Side-chain changes in a nanobody designed against a phosphopantetheine-binding protein

The starting design was a 112-residue nanobody (VHH) set against a largely helical surface of its target, a phosphopantetheine-binding protein from Sphingobacterium sp. ML3W. All structures and outcomes here were computed, and no affinity was measured.

Target sequence, possibly one domain of the protein: MPDPDEGLLGTGTEYVGARNAVESLLVLIWEEVLGRSGIGIHDNFFDLGGNSLKAMELSLLVRKKIDAKIDLRKLFLHADIESLAAEIDHALWFGKADNVKTDDENKTYISV

Starting design: EVQLVESGGGLVQAGGSLRLSCVASGIDFMSSFLAWYRQPPGNERDWVATIFDGKTNYADSVKGRFTVSRDNAKNTLYLQMNSLEPEDTATYYCWDLYRQIWGQGTLVTVSS

Predicted complex (target, then binder):
Amino acid sequence: MPDPDEGLLGTGTEYVGARNAVESLLVLIWEEVLGRSGIGIHDNFFDLGGNSLKAMELSLLVRKKIDAKIDLRKLFLHADIESLAAEIDHALWFGKADNVKTDDENKTYISV
Amino acid sequence: EVQLVESGGGLVQAGGSLRLSCVASGIDFMSSFLAWYRQPPGNERDWVATIFDGKTNYADSVKGRFTVSRDNAKNTLYLQMNSLEPEDTATYYCWDLYRQIWGQGTLVTVSS
Repeated sequence: MPDPDEGLLGTGTEYVGARNAVESLLVLIWEEVLGRSGIGIHDNFFDLGGNSLKAMELSLLVRKKIDAKIDLRKLFLHADIESLAAEIDHALWFGKADNVKTDDENKTYISV
Repeated sequence: EVQLVESGGGLVQAGGSLRLSCVASGIDFMSSFLAWYRQPPGNERDWVATIFDGKTNYADSVKGRFTVSRDNAKNTLYLQMNSLEPEDTATYYCWDLYRQIWGQGTLVTVSS
């Protein structure tokens, strides 16, 4: 009996689950967009059945659900969750910093 | 202002259970997402659990033992921890995605 893993036809990608909250959110969003489960942070979006239309849908969900803007060019360059999560963390941090004083003297501090 | 306050930590024997709470106070619509992390003594903070849009995701080390849930009416995130092991000893934190802020933490000590 073949293994029912998502790694069809002798997969080369070992499953690694989410390691932080942003990665875990992306797993959940990718499962919604791709209609699959068992998505690891090293899996390639396009190998899992992604395409340009689904990539646009993913970008819109990320913007809508977690208020993070992602550049579709970066999604095509960073087609795995690990890389995309790093970009989103960076975007959220710098988006937050736009609302605070520079951190060259003090810790980052958000005021609303 | 938004504050996150964890509670429910304490000393428990291995095999025991605790339920942690994280109460978010302030503007509810700005707290779209909370997650649990933990910091074992002398180590970095590790992601534990995420709940998003009714779906949950867990670190491999806690799957099947921990359950995250959310009560939006009370602005409270819960972590039910069962079958506790000494390796679960840590200060547990909740984290707010939008504001990227942490609570003060609640200490859980699991004795053998």

Residues are numbered sequentially along each chain, not by an antibody scheme. In the nanobody's framework, W47 lay across target residues A18 to A21 and S24, and Y37 hydrogen-bonded to the backbone of target A21. F33 in CDR1 rested against target A21 and L25. In CDR2, T50 hydrogen-bonded to target S24, F52 met target L25 and K65, and D53 formed a salt bridge with that lysine. In CDR3, W95, L97 and Y98 touched target A21, I66 and D67 respectively, while the backbone of R99 and Q100 hydrogen-bonded to target K96.

Variant 1. Y98Q, in CDR3, ranked about level with the starting design. The tyrosine had rested against target D67, whereas the glutamine only grazed target K65. This suggested that the aromatic ring contributed little there. The starting sequence remained the working design.

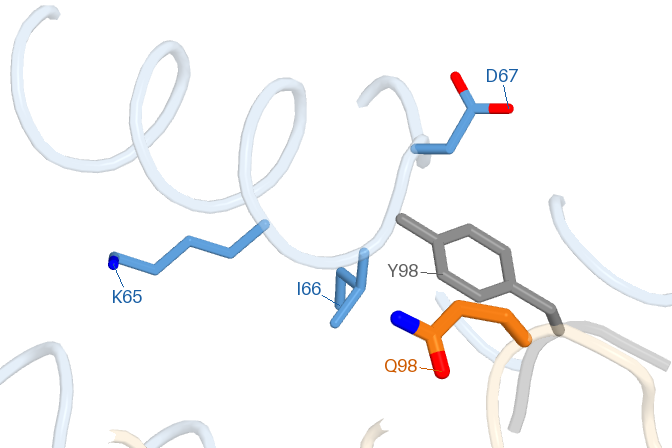
Y98Q with target K65, I66 and D67, showing the old side chain in gray, the new one in orange and the target's residues in blue. The close-ups each come from a single predicted structure, whose polar contacts are dashed; the text follows the consensus of the predictions, so the two can differ.

Variant 2. S31N in CDR1, together with L97Y and Y98K in CDR3, was predicted to bind better. Binder L97 had reached only target I66, but the larger tyrosine spanned target V22, I66, I88 and L92, a group of hydrophobic helix residues well suited to an aromatic ring. Binder position 31 had no stable contact before or after, and position 98 exchanged target D67 for a glancing touch on target K96. Y97 was the likeliest source of the gain, although no variant isolated it. All three changes entered the working design.

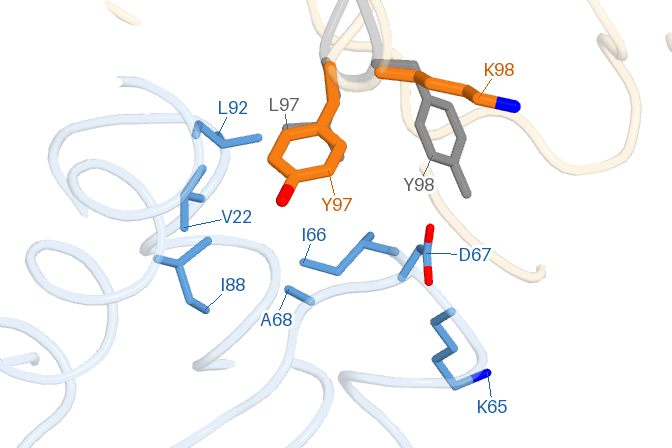
L97Y and Y98K with target residues including V22, I66, D67, I88 and L92.

Variant 3. Combining F33V in CDR1, T56W in CDR2 and Q100H in CDR3 gave a design that ranked far lower. Binder F33 had covered target A21, V22, L25 and I66, of which valine kept only L25. Binder W56 merely brushed target L28, as the threonine had, and H100 settled against target L92. The nanobody also shifted, and its Y97 lost target I88. The damage could not be assigned to any one change, and none was kept.

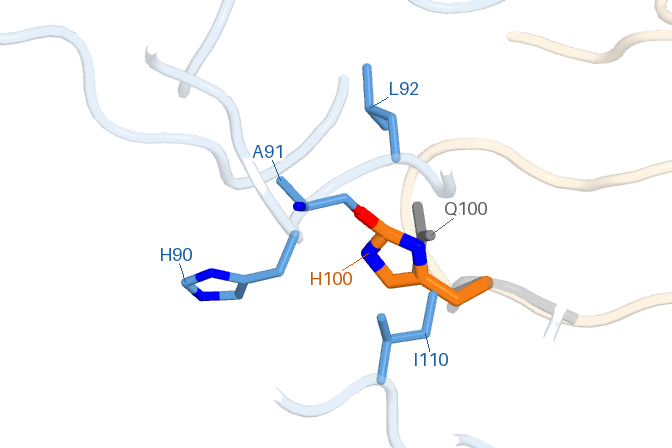
Q100H, with the old binder laid onto the new pose, beside target H90, A91, L92 and I110.

Variant 4. Q100N, in CDR3, was expected to reduce affinity. The glutamine had made faint contact with target L92, K96 and K101, while asparagine, one methylene shorter, made no lasting contact. Reach may have mattered, but such light contacts explained the drop only weakly. The working design kept Q100.

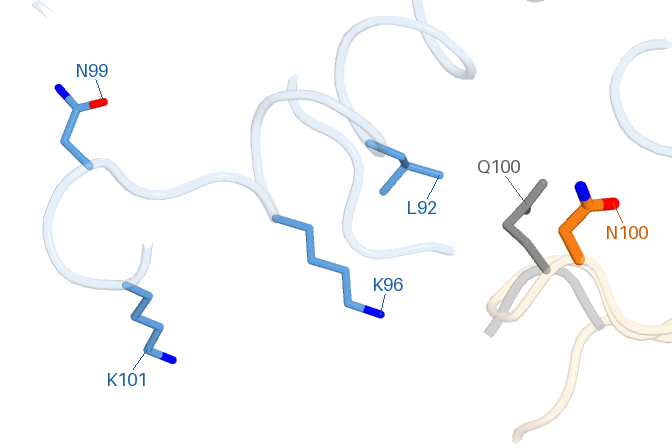
Q100N with the target's L92, K96, N99 and K101.

Variant 5. R99N, next door in CDR3, left the ranking essentially unchanged and was not adopted. Neither side chain held a steady contact with the target, so the positive charge appeared dispensable. Binder Y97 again lost target I88, this time without a penalty, which suggested that this contact mattered little.

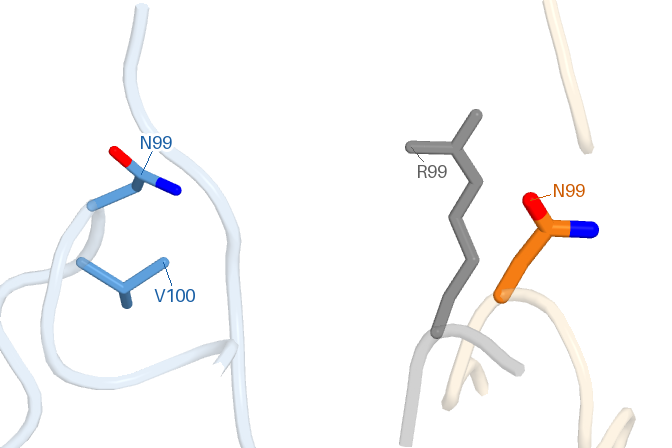
The binder's R99N with the target's N99 and V100.

Variant 6. With F33M alone, the nanobody was predicted to bind worse. The flexible methionine retained target L25 but gave up the ring's contacts with target A21, V22 and I66, and binder Y97 parted from target I88. One possible reading was that hydrophobic packing had been lost without any compensating gain by neighbouring residues. F33 stayed in the working design.

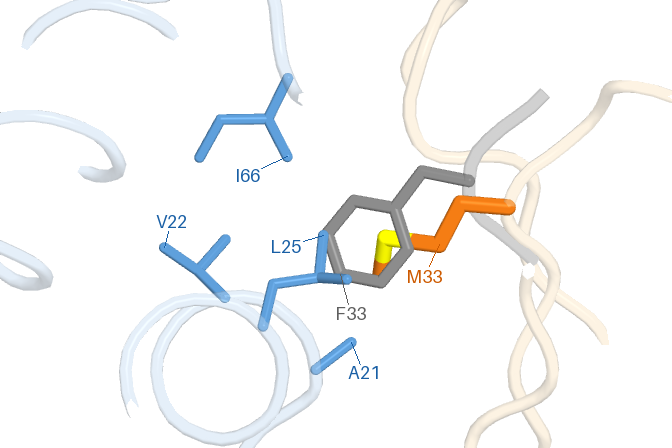
F33M with target A21, V22, L25 and I66.

Variant 7. K98N, in CDR3, ranked lower. The lysine had only skimmed target K96, while the asparagine formed a hydrogen bond to the backbone of target K65. Meanwhile, binder D53 lost its salt bridge to the same target lysine. These contacts did not establish the cause of the drop, but they showed that a new hydrogen bond need not improve a design. K98 was retained.

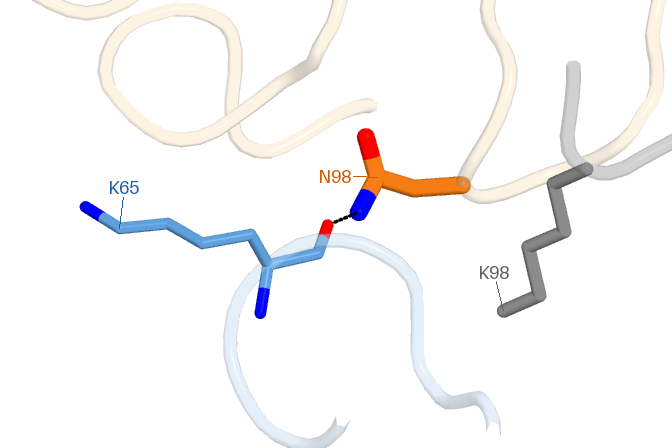
K98N beside target K65.

Variant 8. F52L, in CDR2, was expected to enhance affinity and became part of the working design. Leucine lay against target L25 and K65, just as phenylalanine had, so the contacts alone did not explain the gain. A smaller, branched aliphatic side chain may have fitted more comfortably than a flat ring between the target leucine and the hydrocarbon stem of the lysine.

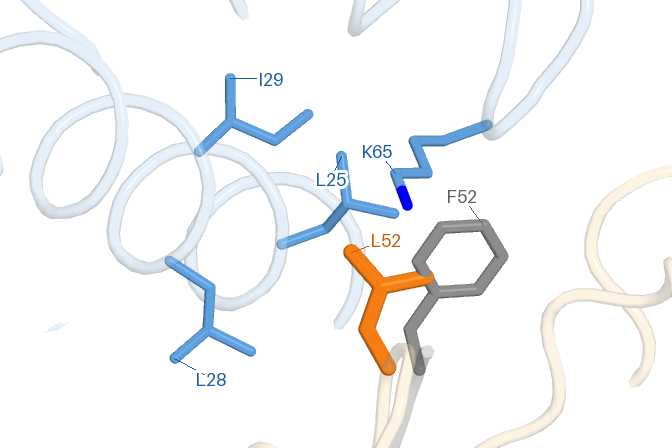
F52L with target L25, L28, I29 and K65.

Variant 9. N57A, also in CDR2, made no appreciable difference to the ranking. The asparagine had touched target S24 and L28, and alanine kept only L28. A hydrogen bond from the backbone of binder K98 to target K96, present in the working design's model, also disappeared. Neither lost interaction seemed essential, and the working design stayed as it was.

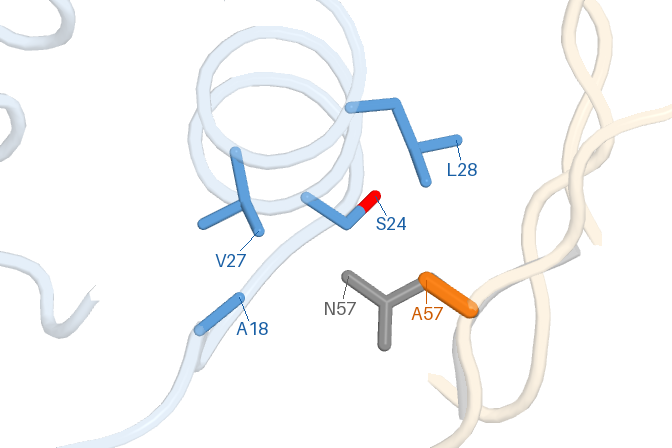
N57A with target A18, S24, V27 and L28.

Variant 10. L52V was predicted to bind worse. Valine held on to target L25 and picked up L28, but no longer reached target K65. The nanobody moved on the target, and the backbone of its K98 lost the hydrogen bond to target K96. Valine is hydrophobic like leucine, but it was probably too short to span the space between target L25 and K65. L52 was kept.

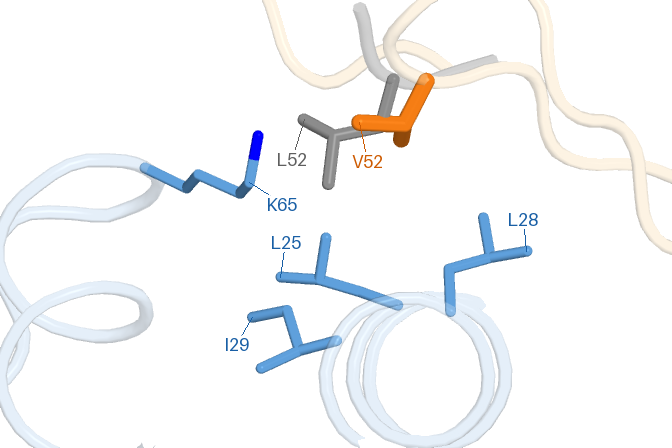
L52V with target L25, L28, I29 and K65.

Variant 11. D53W and N57Y in CDR2, made together with R99D in CDR3, ranked lower. Binder W53 replaced the salt bridge with packing against target I29, E32, L61 and K65. Binder Y57 hydrogen-bonded to target Y15 and the backbone of A18, and lay along target A18, S24, V27 and L28. D99 lacked the arginine's light touch on target K96. The nanobody repositioned, its Y97 gaining a hydrogen bond to target D89 and its Q100 leaving target L92. The richer contacts did not account for the result, though the bulky rings may have pushed the nanobody into a poorer overall fit. The set was discarded.

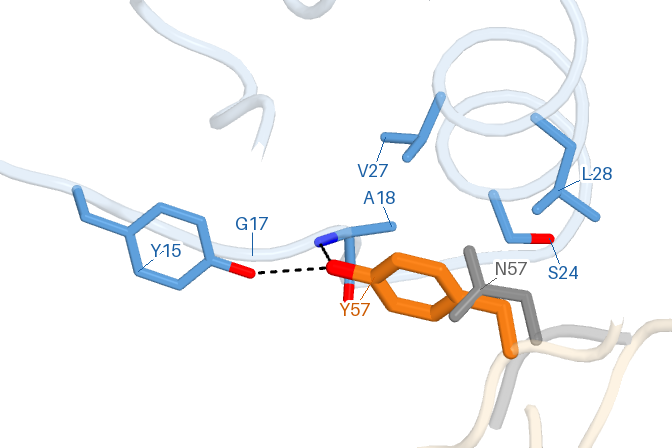
N57Y with target Y15, G17, A18, S24, V27 and L28.

Variant 12. A design carrying N31D, L52G and K98R, one change in each CDR, was predicted to bind far worse. Glycine, having no side chain, lost the leucine's contacts with target L25 and K65. Binder D31 and R98 each used their backbone to hydrogen-bond with target K65. As the nanobody shifted, its F33 moved from target A21 and I66 to L28 and K65, its Y97 gained target L25, and its N57 left target S24. Emptying position 52 was a plausible cause, consistent with L52V, but the other changes may have contributed. None was carried forward.

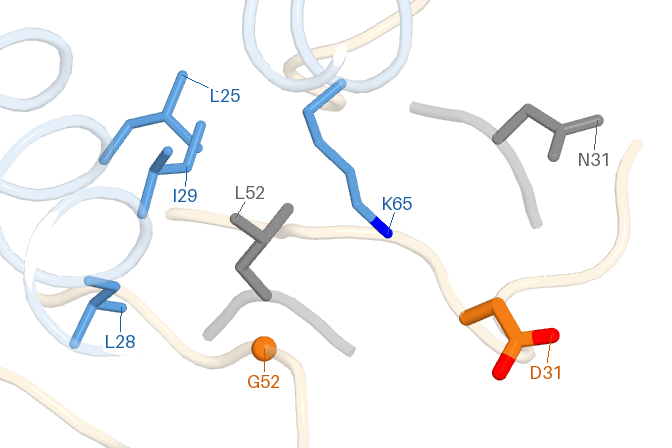
L52G and N31D with target L25, L28, I29 and K65.

Variant 13. F33P, in CDR1, ranked higher and joined the working design. Proline touched only target L25, giving up A21 and I66 much as valine and methionine had. Here, however, its neighbours gained contacts: binder T50 and Y97 closed against target L25, and binder L52 reached target I29. The backbone of binder K98 lost its hydrogen bond to target K96. The compact, rigid proline may have let the surrounding residues settle more closely around the target helix. It was tested alongside L52, whereas valine and methionine had been tested alongside F52, so the comparison was imperfect.

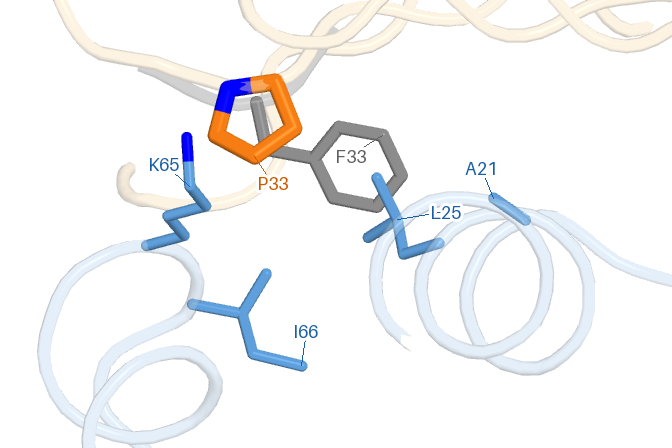
F33P with target A21, L25, K65 and I66.

Variant 14. F29I, also in CDR1, was predicted to bind about as well as the working design. Neither residue engaged the target steadily, which probably explained why exchanging one hydrophobic side chain for another had so little effect. F29 remained.

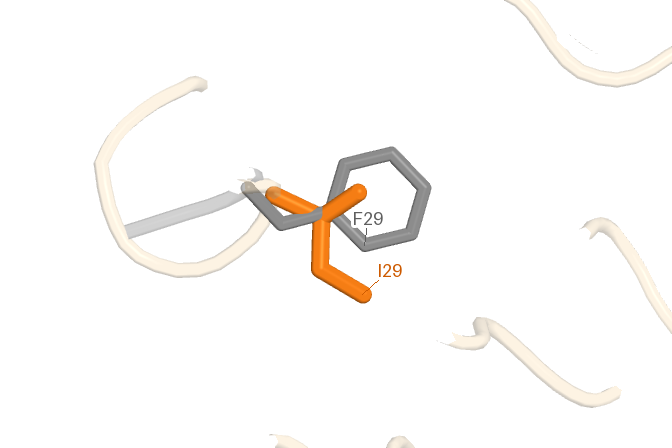
F29I, with no target residue close enough to be drawn.

Variant 15. After R99Y in CDR3, the ranking was much the same, and the change was not kept. Like the arginine, and the asparagine tried earlier, tyrosine found no stable partner on the target. An aromatic ring apparently offered nothing without a surface to rest on.

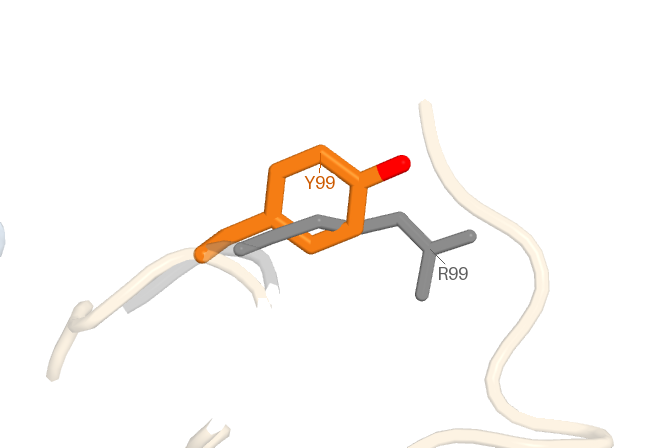
R99Y, with no target residue near enough to appear.

Variant 16. T50Y, in CDR2, was expected to reduce affinity sharply. Threonine had hydrogen-bonded to target S24 while touching L25. Tyrosine kept target L25 and reached A21, but lost the hydrogen bond. Binder Y37 and W95 both lost contact with target A21, including the hydrogen bond from Y37 to its backbone. The large ring seemed to have crowded them out, and a new hydrogen bond from binder K98 to the backbone of target K64 did not compensate. T50 was retained.

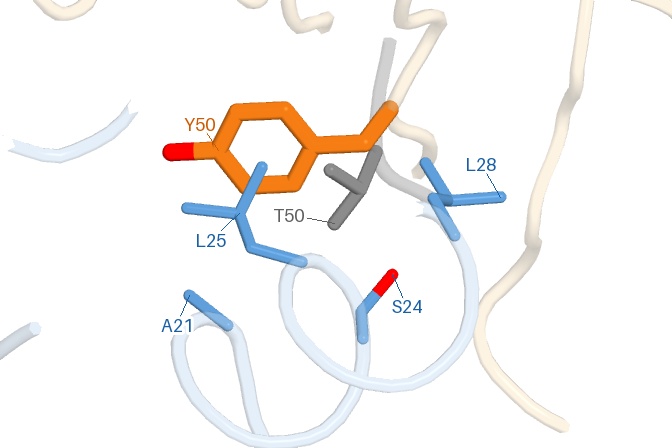
T50Y with target A21, S24, L25 and L28.

Variant 17. D53T, in CDR2, ranked on a par with the working design and was not adopted. The salt bridge to target K65 gave way to a faint contact with the same residue. The ion pair therefore appeared to contribute little, as often happens when water competes for charged groups.

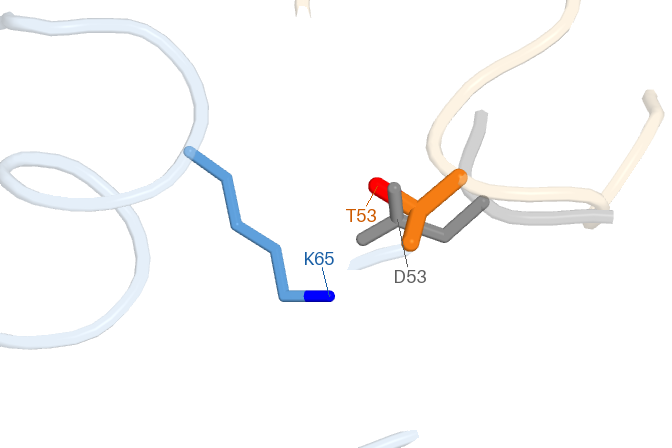
D53T beside target K65.

The best design overall was variant 13, which carried S31N, F33P, F52L, L97Y and Y98K. It ranked far higher than the starting design, and its interface was predicted with confidence.

Final design: EVQLVESGGGLVQAGGSLRLSCVASGIDFMNSPLAWYRQPPGNERDWVATILDGKTNYADSVKGRFTVSRDNAKNTLYLQMNSLEPEDTATYYCWDYKRQIWGQGTLVTVSS

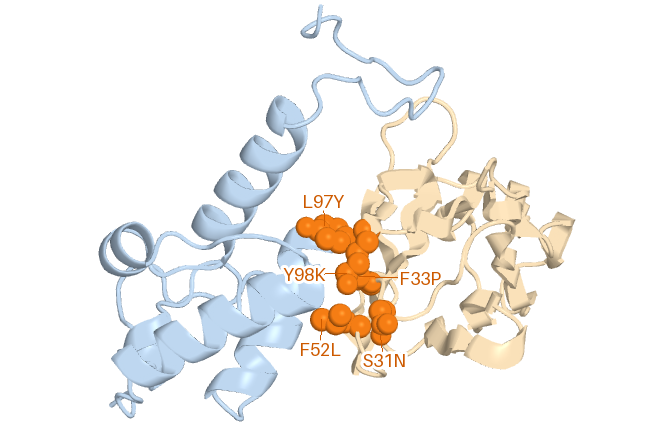
The whole final complex, with the target in pale blue, the binder in pale orange and the side chains that differ from the start as orange spheres.

The predictions favored a binder that fitted closely around target L25 and the nearby hydrophobic residues L28, I29, I66 and L92. At binder position 52 they preferred leucine to both the larger phenylalanine and the shorter valine. At position 33 they preferred proline to phenylalanine, and phenylalanine to methionine. Tyrosine at binder position 97 bridged target L25, I66 and L92 and hydrogen-bonded to the backbone of I66, although its benefit was seen only in combination with other changes.

Beside this patch, the predictions favored the small, polar T50, which hydrogen-bonded to target S24 and left room for binder Y37 and W95 at target A21. Those two residues and binder W47, which covered target A18 to A21 and S24, were part of both the first and final interfaces but were never varied. Single changes at binder positions 29, 53, 57 and 99 made little difference, while K98 and Q100 were each preferred to asparagine. The changes to avoid, by these predictions, were a bulky ring at position 50, a side chain shorter than leucine at 52, and combinations that added contacts while moving the nanobody out of its seat.